# Designing a minibinder against a Devosia monooxygenase

The target is an antibiotic biosynthesis monooxygenase from Devosia sp., or possibly one domain of it. Its site pairs a largely helical surface with neighboring strands.

Target sequence: MKYVIGWLRMKPGRRDDLLARIRPFAAASREEEGVIFFEVNPSDAEADVVTFVECYESEAVHQRHLATPEHDVLLADIALMGIGGRFHHIYPERTDTHDLAF

Starting binder, 78 residues: MSKKFTEEEKMEIFERLVKLVEKVYKRLNGIEDFTLEDVKKDPEAIELLFKLMKLYLVVQGLDDQVDELIEFFQEQLK

Predicted complex (target, then binder):
Amino acid sequence: MKYVIGWLRMKPGRRDDLLARIRPFAAASREEEGVIFFEVNPSDAEADVVTFVECYESEAVHQRHLATPEHDVLLADIALMGIGGRFHHIYPERTDTHDLAF
Amino acid sequence: MSKKFTEEEKMEIFERLVKLVEKVYKRLNGIEDFTLEDVKKDPEAIELLFKLMKLYLVVQGLDDQVDELIEFFQEQLK
């Protein structure tokens, strides 16, 4: 299991433009085999920041996702509209899952 | 972990990202035949290419290779 968690800082006024591009990409990513979840959101704290949380079954699944033509198009969008970001690659030794249902 | 790219792998990365710059110029500017020679002559295209290279490495966790790829890309753009 591999997580990628982080944020992108966008050029002023461009956050909604990126979200409009990345949300369909996230939806398609969730349909890829071995992609457990892929979520993107505006930051509550910073108007120009997008946050993301990604979870893959393995490093091999993450590498297959990074190799897609659709991911290349997203990289171009980020490079045109963004000014920076931070990506945490997290390799958990253990993951305990607890579901809540009422 | 730390990865060393072969010269072949660096060339593959370079070519992939140049094609991506070409697609951007085709889509945004309507330029049908934007080639590597056109990239070399366009400071904005070169800037985009290096932004893409940095981003490409960061999303893979290989950003410790940025300086080496800068040198390789600069050689290809001569």

All structures and binding outcomes here are computed rather than measured. Each design is built on and compared with the reference, the best binder so far. Changed residues are the binder's, and their contact partners are the target's.

## V24M and K51H

Val24 in helix 1 rests against Leu80, and Lys51 in helix 3 lies near the like-charged Lys11. What would you expect from V24M with K51H?

Expect roughly unchanged binding. Met24 also reaches Ala76 and Asp77, and His51 grazes Ala79, but neither added contact nor charge relief brings a net benefit.

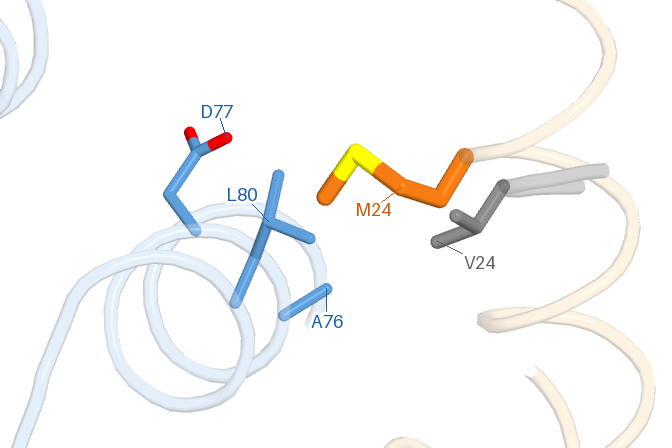
V24M near target Ala76, Asp77 and Leu80, with the old side chain gray, the new one orange and target residues blue. Throughout, dashed lines are the polar contacts of just the one model drawn; the discussion ignores those that don't recur across predictions.

## R16K, L52D and V59F

Arg16 in helix 1 pairs with Asp72 and hydrogen-bonds to the Leu66 and Ala67 backbone. In helix 3, Leu52 covers Leu75 and Ala79, while Val59 meets Leu66, Leu75, Phe87 and the His89 backbone. True or false: this design binds less well?

True, and by far, the prediction says. Lys16 keeps only the salt bridge, Phe59 shifts toward His71 and Ile78, and Asp52 brings charge to a nonpolar patch. Each could contribute.

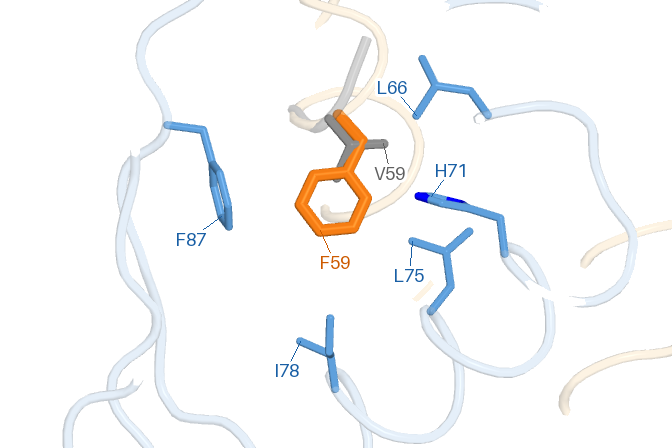
V59F with target Leu66, His71, Leu75, Ile78 and Phe87.

## L48I, K51R and L52T

Along helix 3, Leu48 touches Leu80, Lys51 neighbors Lys11, and Leu52 covers Leu75 and Ala79. Does this design gain or lose affinity?

It loses much of its predicted affinity. Ile48 keeps Leu80 and Arg51 bonds to the Gly82 backbone, but Thr52 hardly reaches its partners, probably leaving them poorly covered.

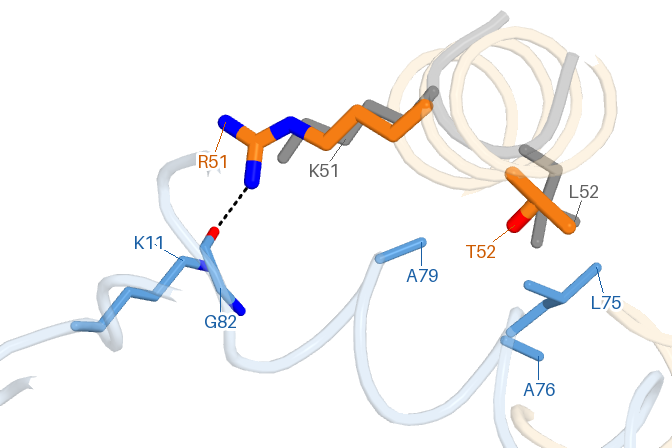
K51R and L52T with target Lys11, Leu75, Ala76, Ala79 and Gly82.

## L20F and L28V

In helix 1, Leu20 lies against Asp72 and Ala76, and Leu28 against Leu80. Is binding stronger or weaker after these changes?

Much weaker, as modelled. Phe20 loses Ala76 and Val28 leaves the target, suggesting that one is too bulky, the other too short, or both.

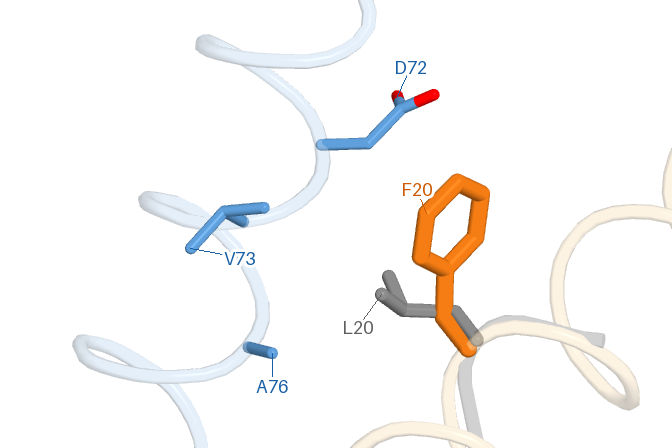
L20F with target Asp72, Val73 and Ala76.

## L20I, E22I and R27V

In helix 1, Leu20 meets Asp72 and Ala76, Glu22 has no steady partner, and Arg27 pairs with Asp77 near the like-charged Arg21. What are these changes likely to do to binding?

Little, by prediction. Ile20 preserves leucine's contacts, while Ile22 and Val27 make none. The Asp77 salt bridge seems dispensable, perhaps because Arg21's repulsion offsets it.

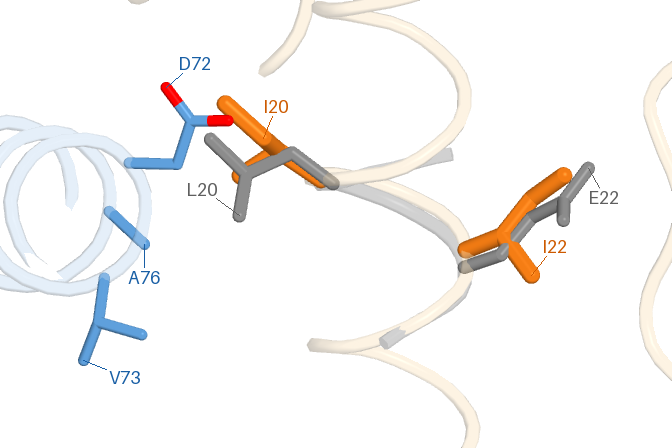
L20I and E22I with target Asp72, Val73 and Ala76.

## R16E, R27K and L52R

Arg16 and Arg27 pair with Asp72 and Asp77, and Leu52 covers Leu75 and Ala79. Do these changes disrupt association?

Yes, severe disruption is predicted. Glu16 and Lys27 lose contact. Arg52 pairs with Asp72 but abandons Ala79, apparently a poor substitute for the original arrangement.

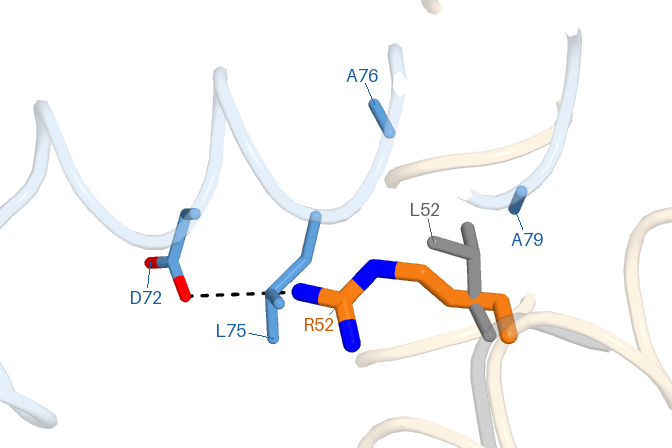
L52R with target Asp72, Leu75, Ala76 and Ala79.

## L20A and V58P

Leu20 touches Asp72 and Ala76, and Val58 in helix 3 touches Phe87. What would you expect on replacing both?

Expect similar binding. Ala20 meets Asp72 and Val73, and Pro58 only brushes Phe87. Binder Lys23 and Val24 find new contacts, which may compensate.

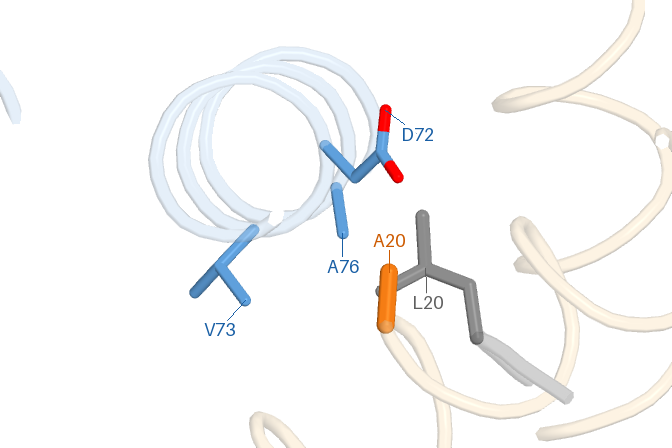
L20A with target Asp72, Val73 and Ala76.

## Q60H and L62K

Gln60 ends helix 3 against Leu66, and Leu62 in the following loop has no steady partner. True or false: this design binds less well?

False. It is predicted to bind better and becomes the reference, carrying both changes forward. His60 still meets Leu66, Lys62 stays free, and the His89 backbone bond moves from binder Val59 to Val58. The contacts do not clearly explain the gain.

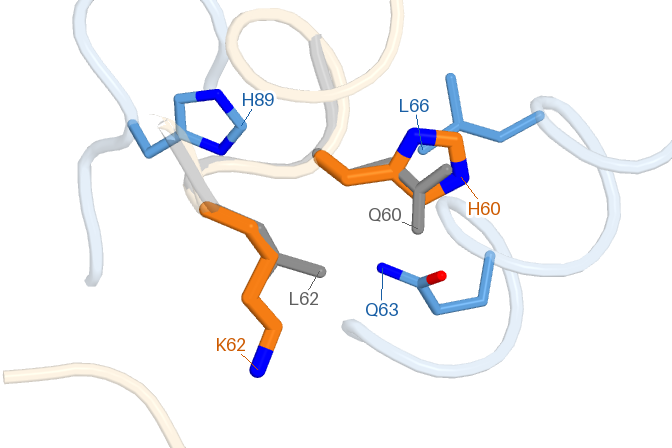
Q60H and L62K with target Gln63, Leu66 and His89.

## R27Q and L48W

Arg27 pairs with Asp77, and Leu48 touches Leu80. Is affinity gained or lost with these changes?

Computed affinity falls steeply. Gln27 loses contact, and Trp48 trades Leu80 for Ala76 and Ala79, while binder Val24 also leaves Leu80. Since Val27 is tolerated, tryptophan's bulk is the likelier cause.

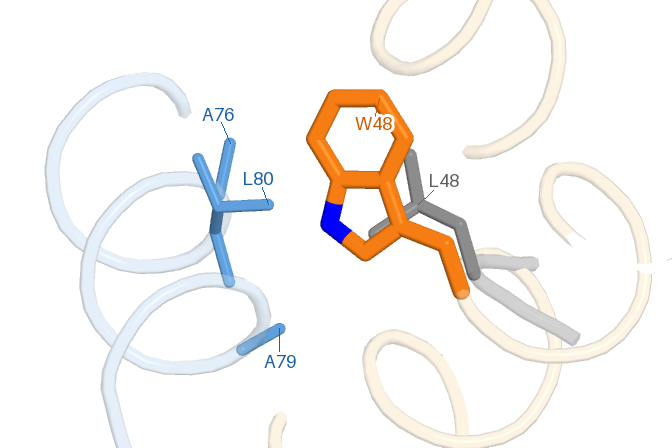
L48W with target Ala76, Ala79 and Leu80.

## L20R and L55F

Leu20 meets Asp72 and Ala76, and Leu55 in helix 3 meets Leu75 and Ile78. Is this design's binding stronger or weaker?

Far weaker, in prediction. Arg20 adds Val73 and Phe55 adds Leu8 and Phe87, but binder Val58 and Val59 lose Phe87, and the His89 bond disappears. The larger side chains may crowd out their neighbors.

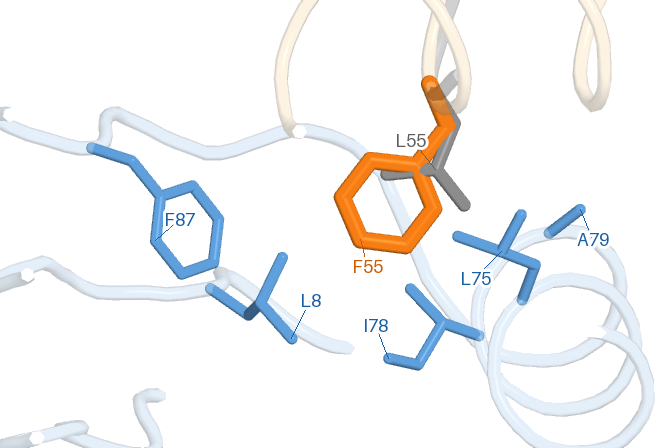
L55F with target Leu8, Leu75, Ile78, Ala79 and Phe87.

## L20Y, H60Y and G61R

Leu20 touches Asp72 and Ala76, His60 touches Leu66, and loop residue Gly61 skims His89. What are three larger side chains likely to do?

They are predicted to diminish binding sharply. Tyr60 bonds to the Leu66 backbone, which binder Arg16 releases. Arg61 engages Glu59, His89 and Tyr91 but approaches the like-charged Lys2. Tyr20 loses Ala76, as Phe20 does, hinting that rings fit poorly there.

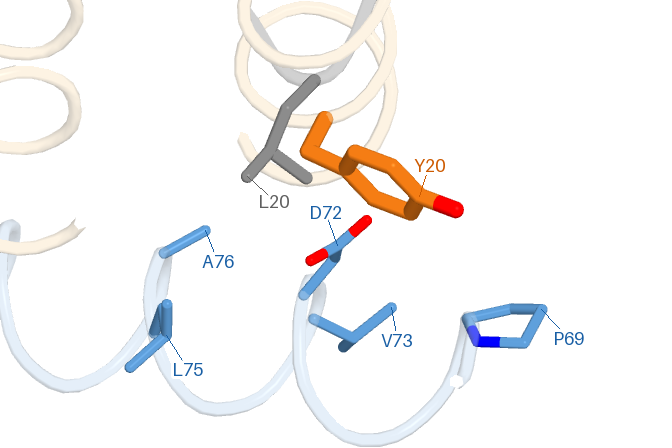
L20Y with target Pro69, Asp72, Val73, Leu75 and Ala76.

## L20I, Y56F and G61A

Leu20 meets Asp72 and Ala76, Tyr56 in helix 3 now only grazes Leu75, and Gly61 skims His89. Do these changes disrupt association?

No, predicted association improves, and all three enter the new reference. Ile20 and Phe56 keep the old contacts, Ala61 settles against His89, and binder Leu48 and Leu55 gain Ala79 and Phe87. Alanine's methyl group plausibly helps, though its effect is not isolated.

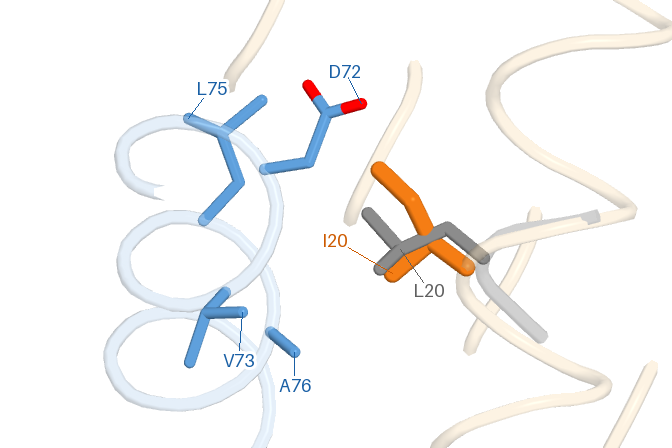
L20I with target Asp72, Val73, Leu75 and Ala76.

## K4P and V58A

Lys4, in the opening loop, has no steady partner, while Val58 touches Phe87 and bonds to His89. What would you expect from changing both?

Expect about the same binding. Pro4 stays free and Ala58 retains both interactions, fitting a hydrogen bond that needs only the backbone.

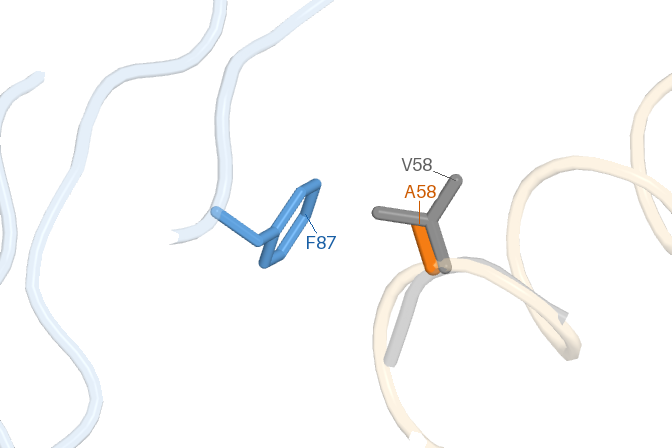
V58A with target Phe87.

## K3E and Q76K

Neither Lys3 in the opening loop nor Gln76 in helix 4 steadily contacts the target. True or false: this design binds less well?

False; modelled binding holds level. Both new residues also stay clear, so their charges probably matter little.

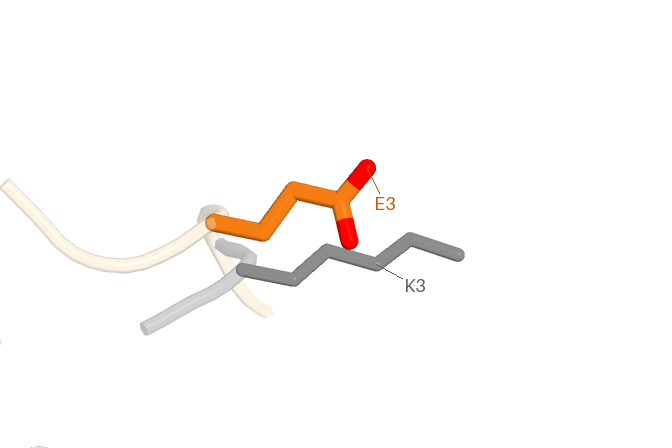
K3E, with no target residue close enough to draw.

## R16D, K51N and V59L

Arg16 holds Asp72 and the Leu66 backbone, Lys51 neighbors Lys11, and Val59 meets Leu66 and Phe87. Does affinity rise or fall?

A large fall is predicted. Asp16 loses contact, Asn51 grazes Ala79, and Leu59 keeps only Phe87. Reversing the charge facing Asp72 is a likely contributor.

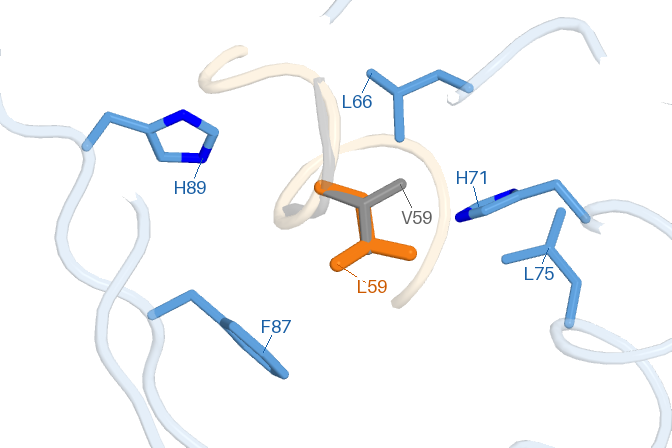
V59L with target Leu66, His71, Leu75, Phe87 and His89.

## K51R and L52H

Lys51 lies near Lys11, and Leu52 covers Leu75 and Ala79. Do these changes make binding stronger or weaker?

Much weaker, as computed. Arg51 bonds to the Ala79 and Gly82 backbone and His52 to that of Asp72, yet helix 1 loses contacts. Polar side chains seem unsuited to position 52, although Arg51 may share responsibility.

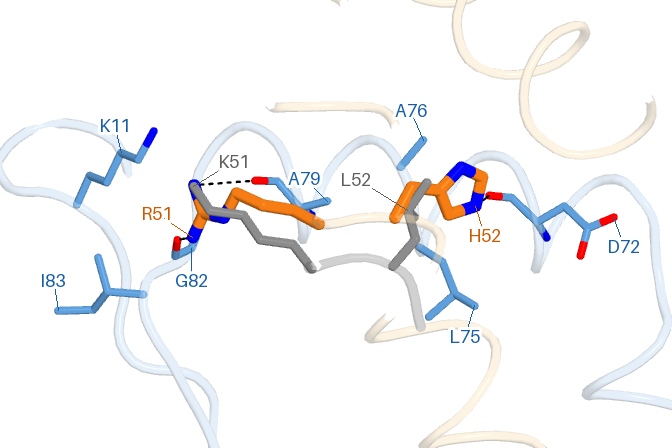
K51R and L52H with target Lys11, Asp72, Leu75, Ala76, Ala79, Gly82 and Ile83.

## E7Q, V39I and V58A

Glu7 in helix 1 and Val39 in helix 2 lack steady partners, whereas Val58 meets Phe87 and His89. What is likely to happen to binding?

Essentially nothing is predicted. Gln7 and Ile39 remain off the interface, and Ala58 preserves valine's contacts.

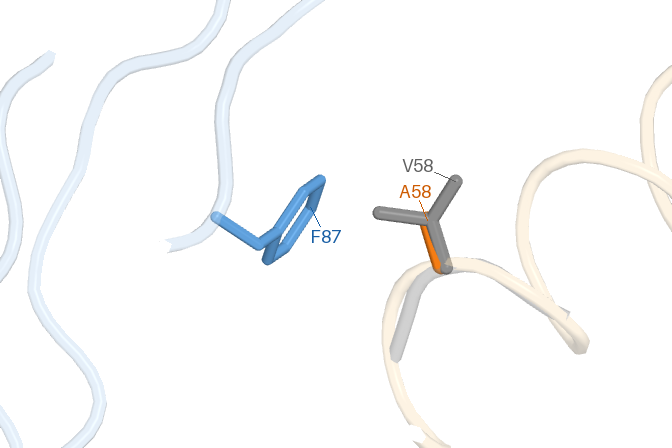
V58A beside target Phe87.

## L48Q and V59A

Leu48 covers Ala79 and Leu80, and Val59 covers Leu66 and Phe87. Do these changes disrupt association?

Yes, predicted association weakens. Gln48 and Ala59 make only glancing contacts, probably because one is too polar and the other too small for these hydrophobic surfaces.

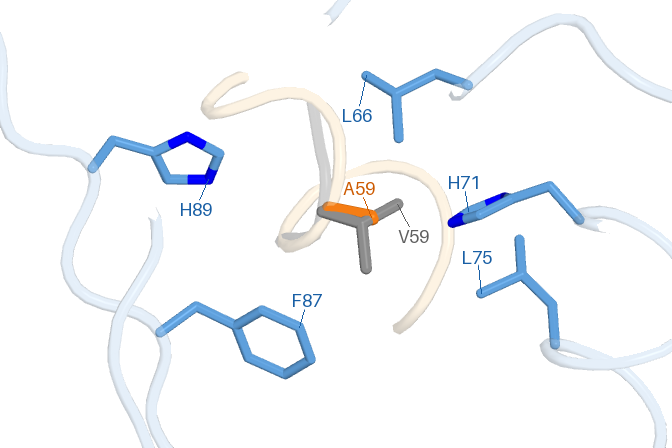
V59A with target Leu66, His71, Leu75, Phe87 and His89.

## M11Q, E12A and V58A

Met11 and Glu12 in helix 1 have no steady partners, while Val58 meets Phe87 and His89. What would you expect from this design?

Expect little difference in binding. Gln11 and Ala12 stay free, and Ala58 again keeps both contacts, suggesting that a methyl group suffices.

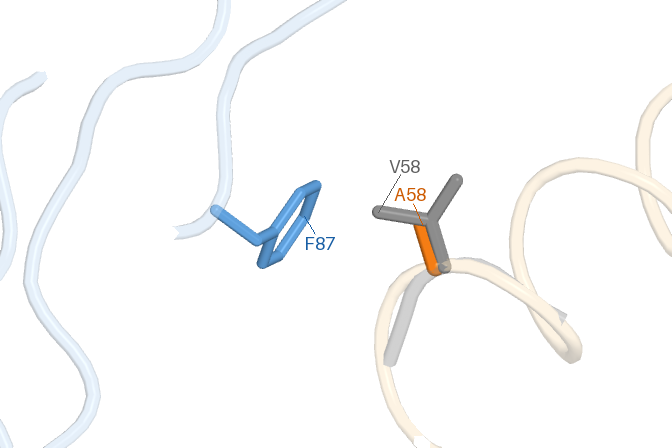
V58A next to target Phe87.

## The best design

The last reference carries L20I, Y56F, Q60H, G61A and L62K. It is predicted to bind better than the starting binder, with a confidently modelled interface.

Final sequence: MSKKFTEEEKMEIFERLVKIVEKVYKRLNGIEDFTLEDVKKDPEAIELLFKLMKLFLVVHAKDDQVDELIEFFQEQLK

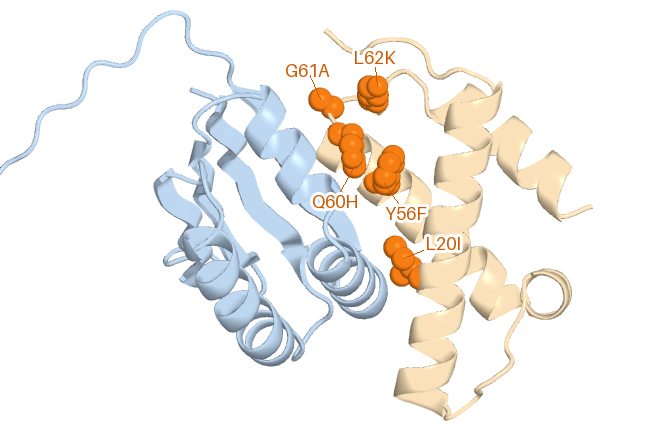
The final complex, target pale blue and binder pale orange, with side chains that differ from the start as orange spheres.

## What this target wants

Because changes come in groups, these preferences are inferences. The predictions favor aliphatic coverage of target Leu66, Leu75, Ile78, Ala79, Leu80 and Phe87, supplied by binder leucines at 28, 48, 52 and 55 and valines at 24 and 59. They also favor Arg16, which holds both Asp72 and the target backbone.

Binder position 20 suits isoleucine, leucine or alanine. Near target Leu66 and His89, the favored design has His60 and Ala61. Position 58 accepts smaller side chains, and Arg27's salt bridge appears optional.

The predictions argue against acids at 16, aromatics or arginine at 20, polar residues at 48 or 52, rings at 48 or 55, and resizing Val59. New polar bonds do not appear to repay lost hydrophobic fit.